# Side-chain swaps in a minibinder for TadA

The target is the tRNA(Arg) A34 adenosine deaminase TadA from Granulicella.

Target sequence: MTTIPTDETYLASVIRFTMKSMTTKTPVPFGALIVETATGKPLIKALNAVAAENDPSSHAELRTVRKACKKLAKKGKGRSLKGYTMYSTCEPCAMCMANILWSGLDRVVYGATIDDANRHCNQIKIPAREVSTRSDMPCIVDGPLLRDEAYALFTHPNMLKVFEQWKSGPRTLKKAAKKGKA

Starting binder: SKSIQELFVDVFVQSDDDGDNDLVNEIADLIIAISNGEDRAENYRKAKALLRRIKDPAIRRFLEELLDKEAADQ

This is the structural model for those sequences.
């Protein structure tokens, strides 16, 4: 009898994958995985790539949704994520949760909370569940799960160094775009 | 101990190659079918053929060992 792995199995795996970023040049505490709910088969995963892509929207959840939709479209299966579950190391922000809702994703399970992340970096303090319940496109929002394990991503020494740099002013988001136009 | 499906989750999630990820899922389906006694000889041949397409040699070796273990089951 084939049994589908537990939510904890998937979430722990993406936490471990995300933890590997801590020894790279771009430590991040945010990773996401999309899994086909009925079969348990993983579809795609991604990490936060805001710095690497110079794109403030390149959150782990949004990148994972984008990549999932592209993969399904290439297979001729359309772009809907109905029938899929996301496992995210952290509660999706309002931007990512809205993107998840537009994708048709059935369910998201998260590890650390927005409040946990807010101890270390700026957050939009709107709970993901609140975004979901106020939409016409319901998505189950479950969490926190494995919170202590997910929170370890935020307290890793290499991650703490990155957060300290962010508190001094995110240089990539500075208003260097003041136009020097004549 | 981890189930076969849990092992495949880790192989997929920890891999850096998106192309291998699709092959990992196809090979996983075949190994699970073999462990359930479904078309064992045919599924073994199909899995061996797909294994040759895995780019990461550590993943290929791990999956080949798992395949051979399940095919040799009693």

Every structure and outcome here is a model's prediction, untested by experiment.

## D18→L + N21→E

We begin in the binder's second helix, where D18 grazes target I44 and K67, and N21 grazes target K45. With both swapped, the modelled interface deteriorates sharply. L18 finds no steady partner, and E21 rests against target K71. Binder D22 loses its salt bridge to that lysine, so the new glutamate may be disturbing an existing pair.

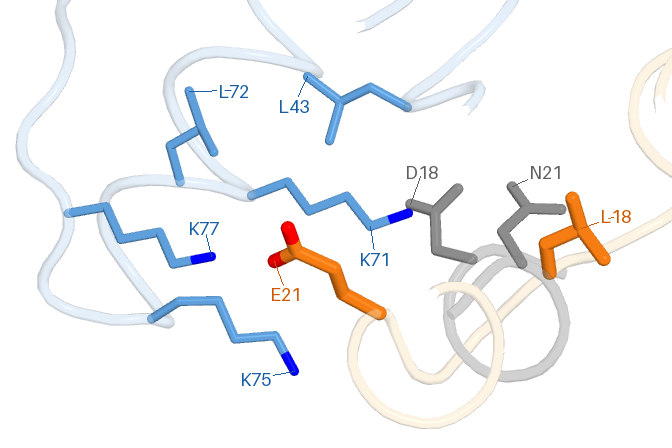
N21→E and D18→L near target L43, K71 and K75, with the old binder laid onto the new pose (old side chains gray, new orange, target blue). Each close-up shows one of several predicted models, with close polar atoms joined by dashes; only those that persist from model to model count as bonds in the text.

## V9→A + D10→W

In the first helix, binder V9 packs against target Y10, while binder D10 hydrogen-bonds to target S13 and pairs with target R16. Predicted binding is greatly reduced. The mutant has no reliable placement, so we can only suspect the loss of packing, charge pairing or both.

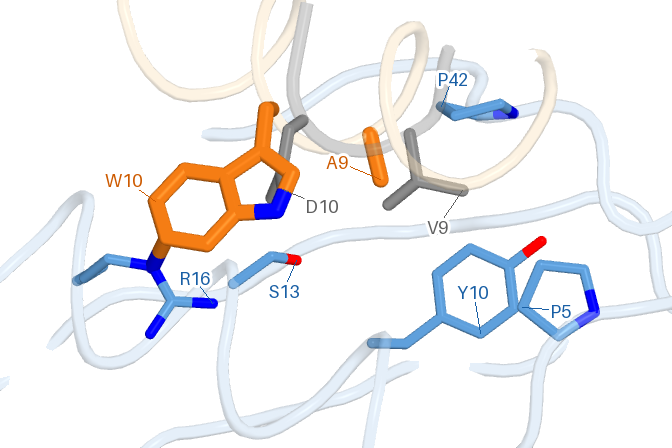
V9→A and D10→W with target Y10, S13 and R16.

## Q14→Y + D22→I + I32→L

Binder Q14 hydrogen-bonds to the side chain and backbone of target S13, lies against F17, and bonds through its own backbone to K20. Binder D22 pairs with target K71 and K75, and I32 brushes target T2.

The modelled interface deteriorates. Y14 keeps only the backbone bond, I22 leans on target K71, and L32 packs against target T2. The added packing probably cannot repay the lost polar contacts.

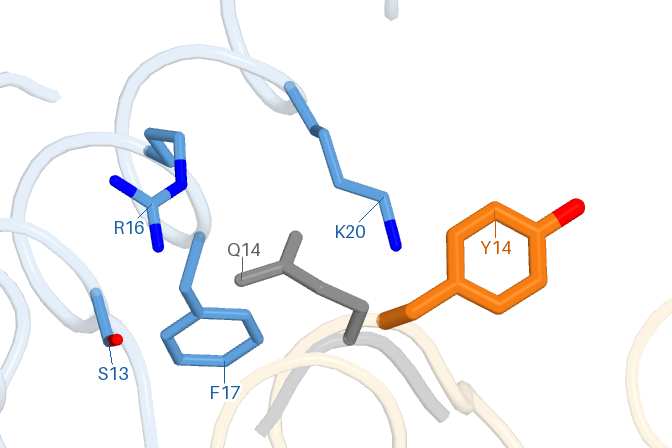
Q14→Y with target S13, R16, F17 and K20.

## Q5→N + V13→K + S15→H

Binder Q5 rests on target P5, and binder V13 nestles against target S13, F17 and L33. The backbones of V13 and S15 both bond to target K45. Here predicted binding falls steeply, and no trustworthy pose emerges. A charge in valine's largely hydrophobic site is a plausible cause, though it is not tested alone.

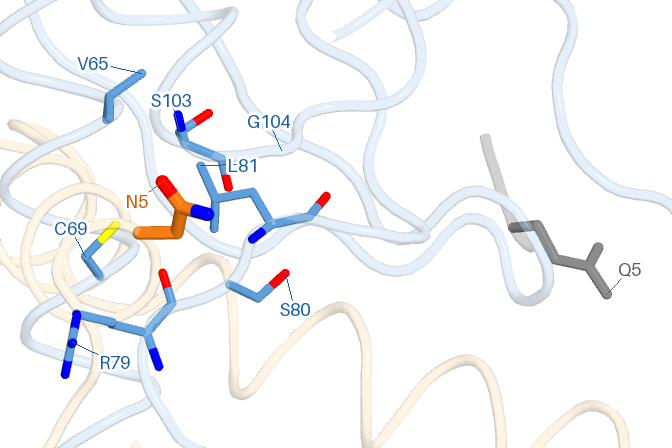
Q5→N, with the mutant laid onto the earlier design's pose and target R79, S80 and L81 among the residues drawn.

## V9→G + F12→L + N25→A

Binder V9 touches target Y10, and F12 covers target P42, L43 and I44, its backbone bonding to K45. Binder N25 contacts target K41 and the backbone of P42. The modelled interface deteriorates badly, leaving the binder's position uncertain. Each swap shrinks a contacting side chain, and glycine may also loosen the helix.

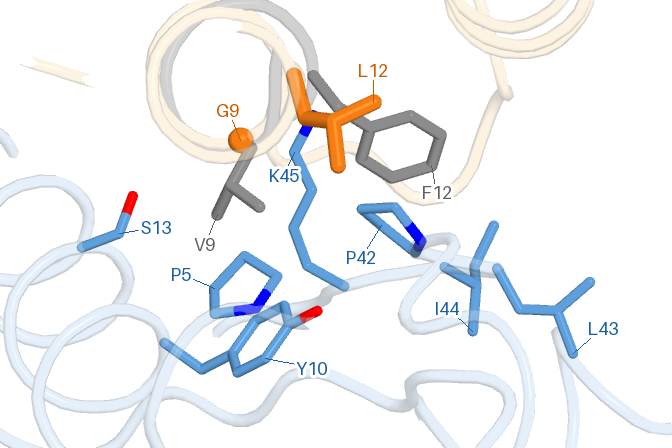
F12→L and V9→G, laid onto the earlier design's pose, with target Y10, P42, L43 and I44.

## Q14→A + K46→R

These swaps replace binder Q14, the partner of target S13 and F17, and binder K46, which has no steady target contact. Predicted binding is much reduced. A14 retains only its backbone bond to target K20, and R46 stays out of contact. Binder D22 also loses its bridge to target K71. Removing the glutamine side chain is the likelier cause.

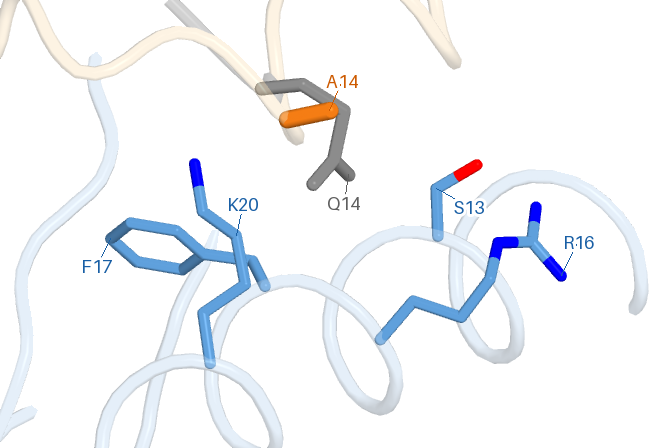
Q14→A with target S13, R16, F17 and K20.

## Q5→L + F12→Y

Binder Q5 sits on target P5, and F12 lies across target P42, L43 and I44. For this mutant, predicted binding is reduced. Yet L5 adds packing on target T2 and G40, and Y12 reaches target K45 and trades packing on L43 for a hydrogen bond to its backbone. The contacts offer no clear explanation.

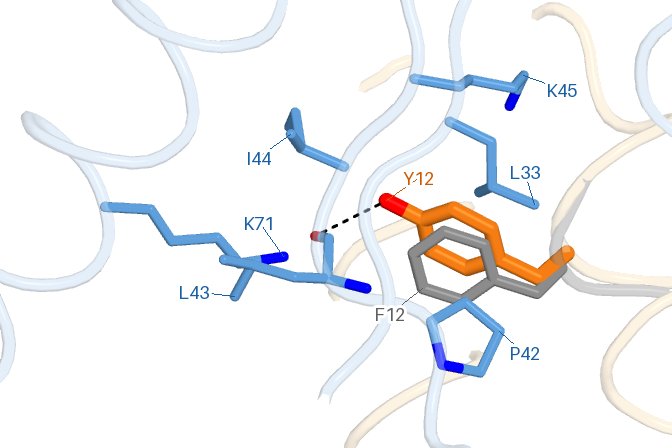
F12→Y with target L33, P42, L43, I44 and K45.

## D10→E + D18→E

Now both acids grow by a methylene. Binder D10 engages target S13 and R16, whereas D18 only skims target I44 and K67.

The modelled interface improves, and this mutant replaces the starting design as the current lead. E10 keeps the same partners, E18 forms a salt bridge with target K67, and binder N21 gains a hydrogen bond to target K45. Extra reach at position 18 probably helps, although the swaps are not separated.

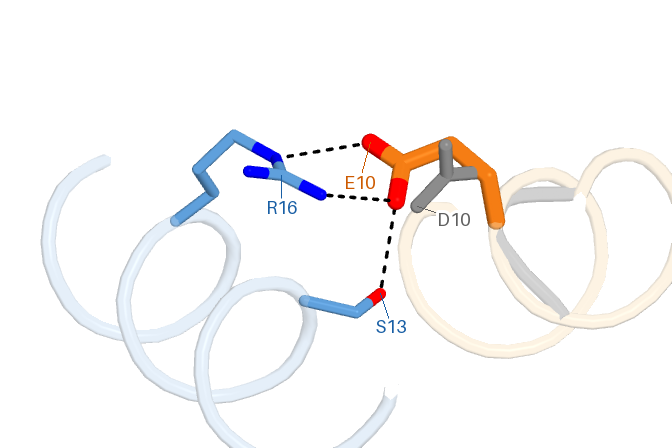
D10→E with target S13 and R16.

## Q5→K + E10→F

In the current lead, Q5 touches target T2 and P5, and E10 bonds to target S13 and R16. Predicted binding is reduced. K5 keeps only target P5, while F10 lies against target R16. A ring can pack on arginine, but that seems a poor substitute for a salt bridge and hydrogen bond.

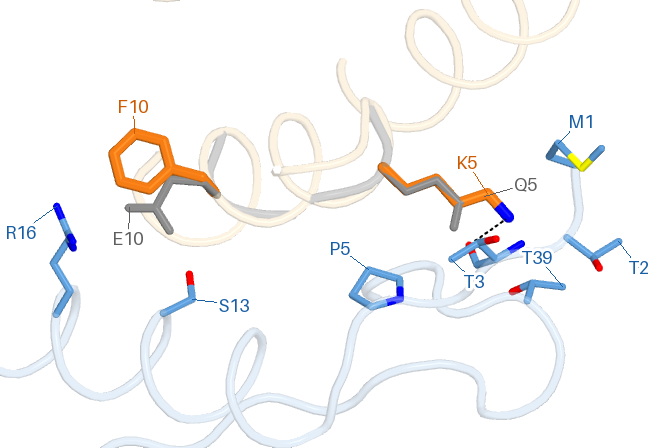
Q5→K and E10→F with target T2, P5, S13 and R16.

## Q14→E + D22→E

Binder Q14 holds target S13 and F17, and D22 now pairs with target K71 alone. The modelled interface deteriorates greatly, even though E14 bridges to target K20 and E22 to both K71 and K75. Position 14 loses its former contacts, and binder V13 lets go of target L33 and its backbone bond to K45. Glutamate cannot donate hydrogen bonds as glutamine does, which may unsettle this stretch.

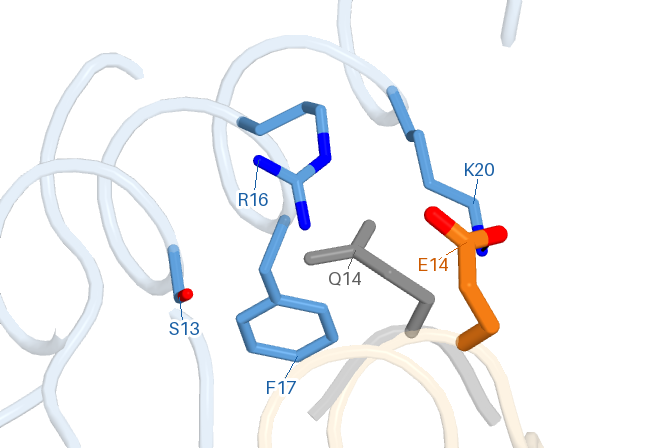
Q14→E with target S13, R16, F17 and K20.

## E6→Q + D16→N

Binder E6 packs on target P5 and T9 and hydrogen-bonds to T9, while loop residue D16 brushes target F17 and K20. Predicted binding is essentially unchanged, and the current lead stays. Q6 preserves the hydrogen bond, and N16 remains marginal. Neither acid had a salt bridge, so their charges appear dispensable.

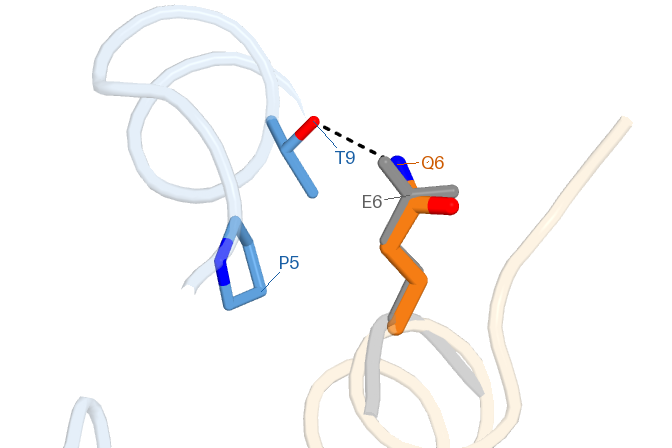
E6→Q with target P5 and T9.

## V9→I + E10→W + D22→Q

Binder V9 meets target Y10, E10 engages target S13 and R16, and D22 pairs with target K71. We see a large drop in predicted binding. I9 adds target P42, and W10 spreads over target A12, S13 and R16, but Q22 hardly reaches the lysines. The loss of both acids' salt bridges, along with binder Q14's bond to the target S13 side chain, probably outweighs that packing.

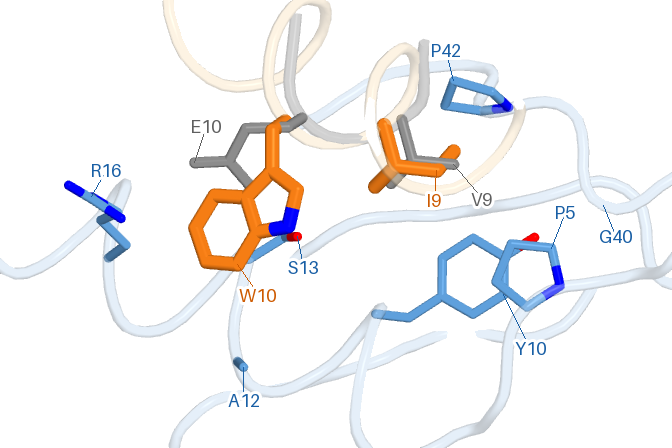
V9→I and E10→W with target Y10, A12, S13, R16 and P42.

## N21→D + D22→P

Binder N21 hydrogen-bonds to target K45, and its neighbour D22 pairs with target K71. The modelled interface deteriorates markedly. D21 only grazes target I44 and K71, and P22 has no lasting contact. Besides removing the salt bridge, proline may distort the second helix.

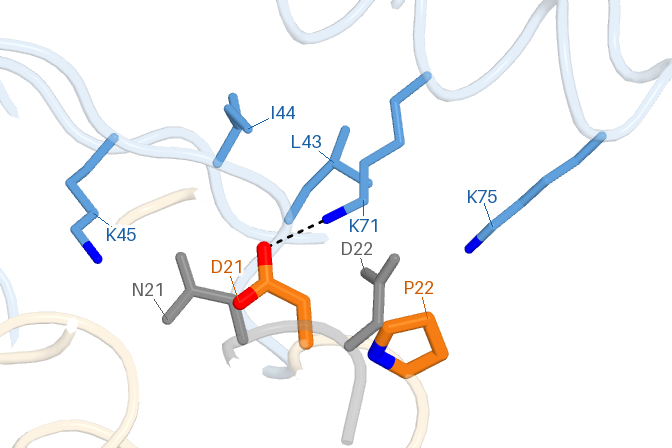
N21→D and D22→P with target I44, K45, K71 and K75.

## Q14→N + E18→R + N21→K

Binder Q14 grips target S13 and F17, E18 pairs with target K67, and N21 bonds to target K45. Predicted binding is far weaker, with no dependable pose to inspect. The new positive charges may repel the target's lysines, and asparagine may be too short to stand in for glutamine.

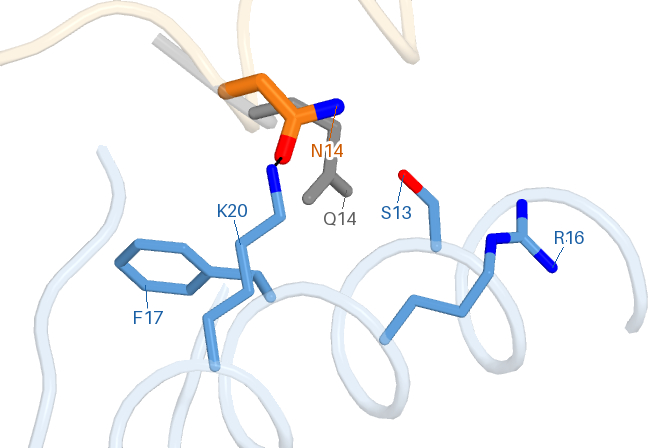
Q14→N with target S13, R16, F17 and K20.

## Q5→L + E10→A

Binder Q5 touches target T2 and P5, while E10 links target S13 and R16. Predicted binding is reduced. L5 adds target G40, but A10 contacts nothing steadily, and binder V13 slips off target F17. Losing the acid may unsettle its neighbours, though leucine at position 5 appears in an earlier setback too.

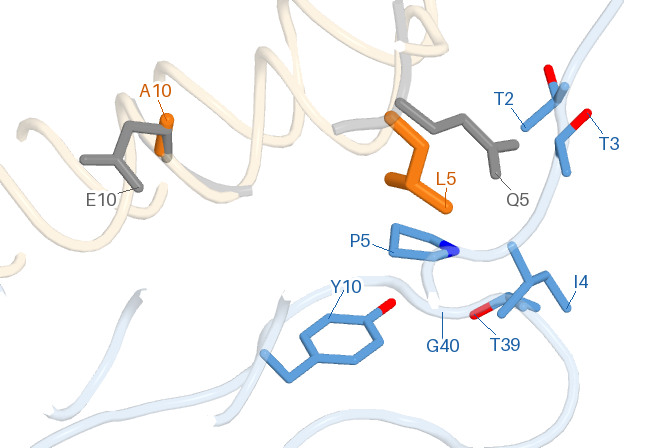
Q5→L and E10→A with target T2, P5 and G40.

## Q5→E + F12→W + S35→R

Binder Q5 lies on target T2 and P5, F12 covers target P42, L43 and I44, and S35 has no steady partner.

Predicted binding is improved, and this mutant becomes the current lead, with E10 and E18 retained. W12 keeps the old contacts and extends over target L33 and K45. E5 packs on target T3 and P5, and R35 makes no steady contact. Binder N21 loses its bond to target K45, and N25 its packing on K41. The broader ring is a likely contributor, but no mutant isolates it.

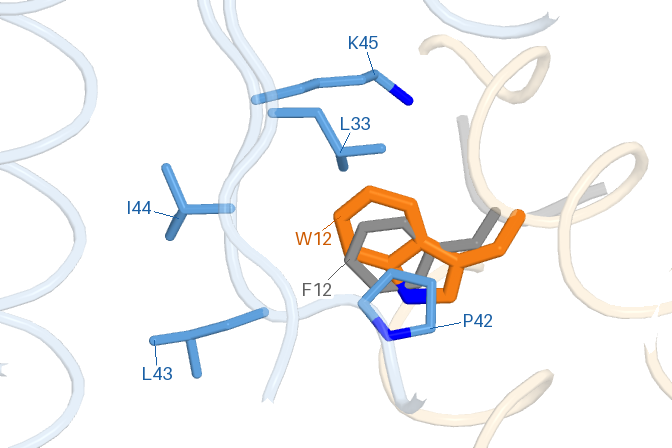
F12→W with target L33, P42, L43, I44 and K45.

## S3→T + E42→G

Neither binder S3, in a loop, nor E42, in the third helix, steadily touches the target. The modelled interface holds about level, so the current lead stays. The replacements also lack contacts, which probably explains the tolerance.

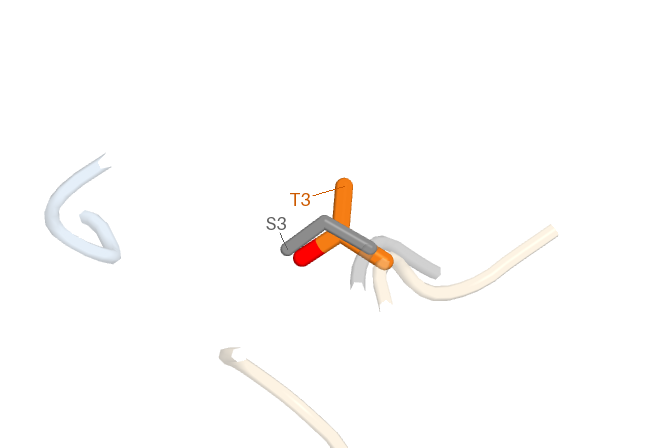
S3→T, with no target residue near enough to be drawn.

## Q14→W + D16→V + D29→Y

Binder Q14 engages target S13 and F17, D16 skims target F17, and D29 pairs with target K41. The modelled interface deteriorates severely. W14 keeps only the backbone bond to target K20, V16 stays peripheral, and Y29 finds no steady partner. The lost hydrogen bonds and salt bridge probably both matter.

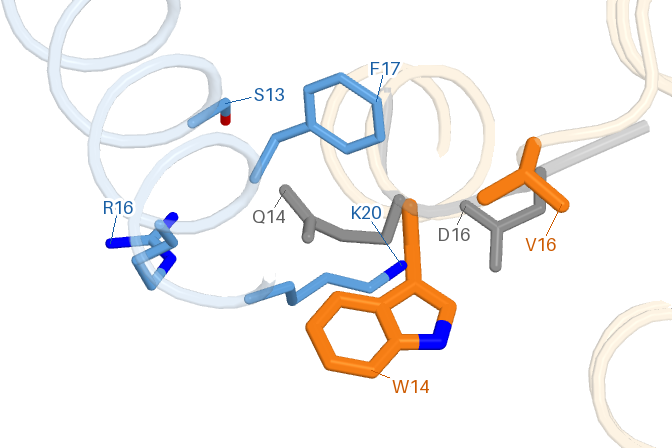
Q14→W and D16→V with target S13, R16, F17 and K20.

## The resulting design

The best design carries Q5→E + D10→E + F12→W + D18→E + S35→R. Its interface is modelled with confidence, and predicted binding is improved over the start.

Final binder: SKSIEELFVEVWVQSDDEGDNDLVNEIADLIIAIRNGEDRAENYRKAKALLRRIKDPAIRRFLEELLDKEAADQ

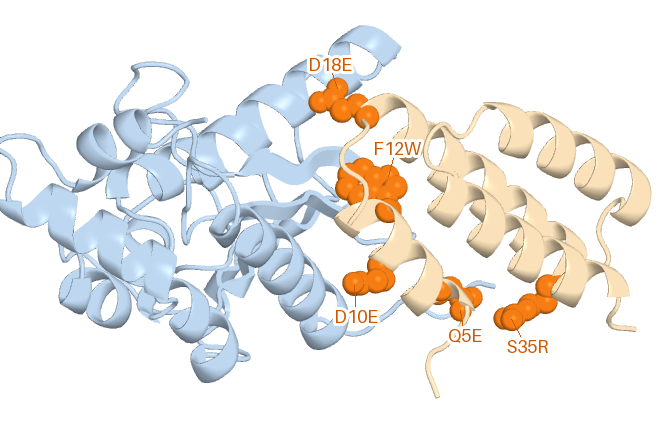
The whole complex, with the target pale blue, the binder pale orange and side chains that differ from the start as orange spheres.

## What this target wants

The predictions favor a hydrophobic centre on the binder's first helix: V9 against target Y10, V13 against target F17 and L33, and tryptophan at position 12 across target L33 and P42 through K45. Backbone bonds from binder positions 12, 13 and 15 to target K45 support it.

Beside that centre, they favor glutamine at binder position 14, bonding to target S13 and packing on F17. Every mutant replacing it fares worse, though always with other swaps present. Around the edge, they favor acids at binder positions 10, 18, 22 and 29, facing target R16, K67, K71 and K41 respectively. Binder position 6 accepts an acid or an amide for its bond to target T9.

The predictions argue against shrinking or charging the hydrophobic centre, trading paired acids for nonpolar side chains, and placing positive charges or proline early in the second helix. New contacts tend to be favored only when the main existing ones survive.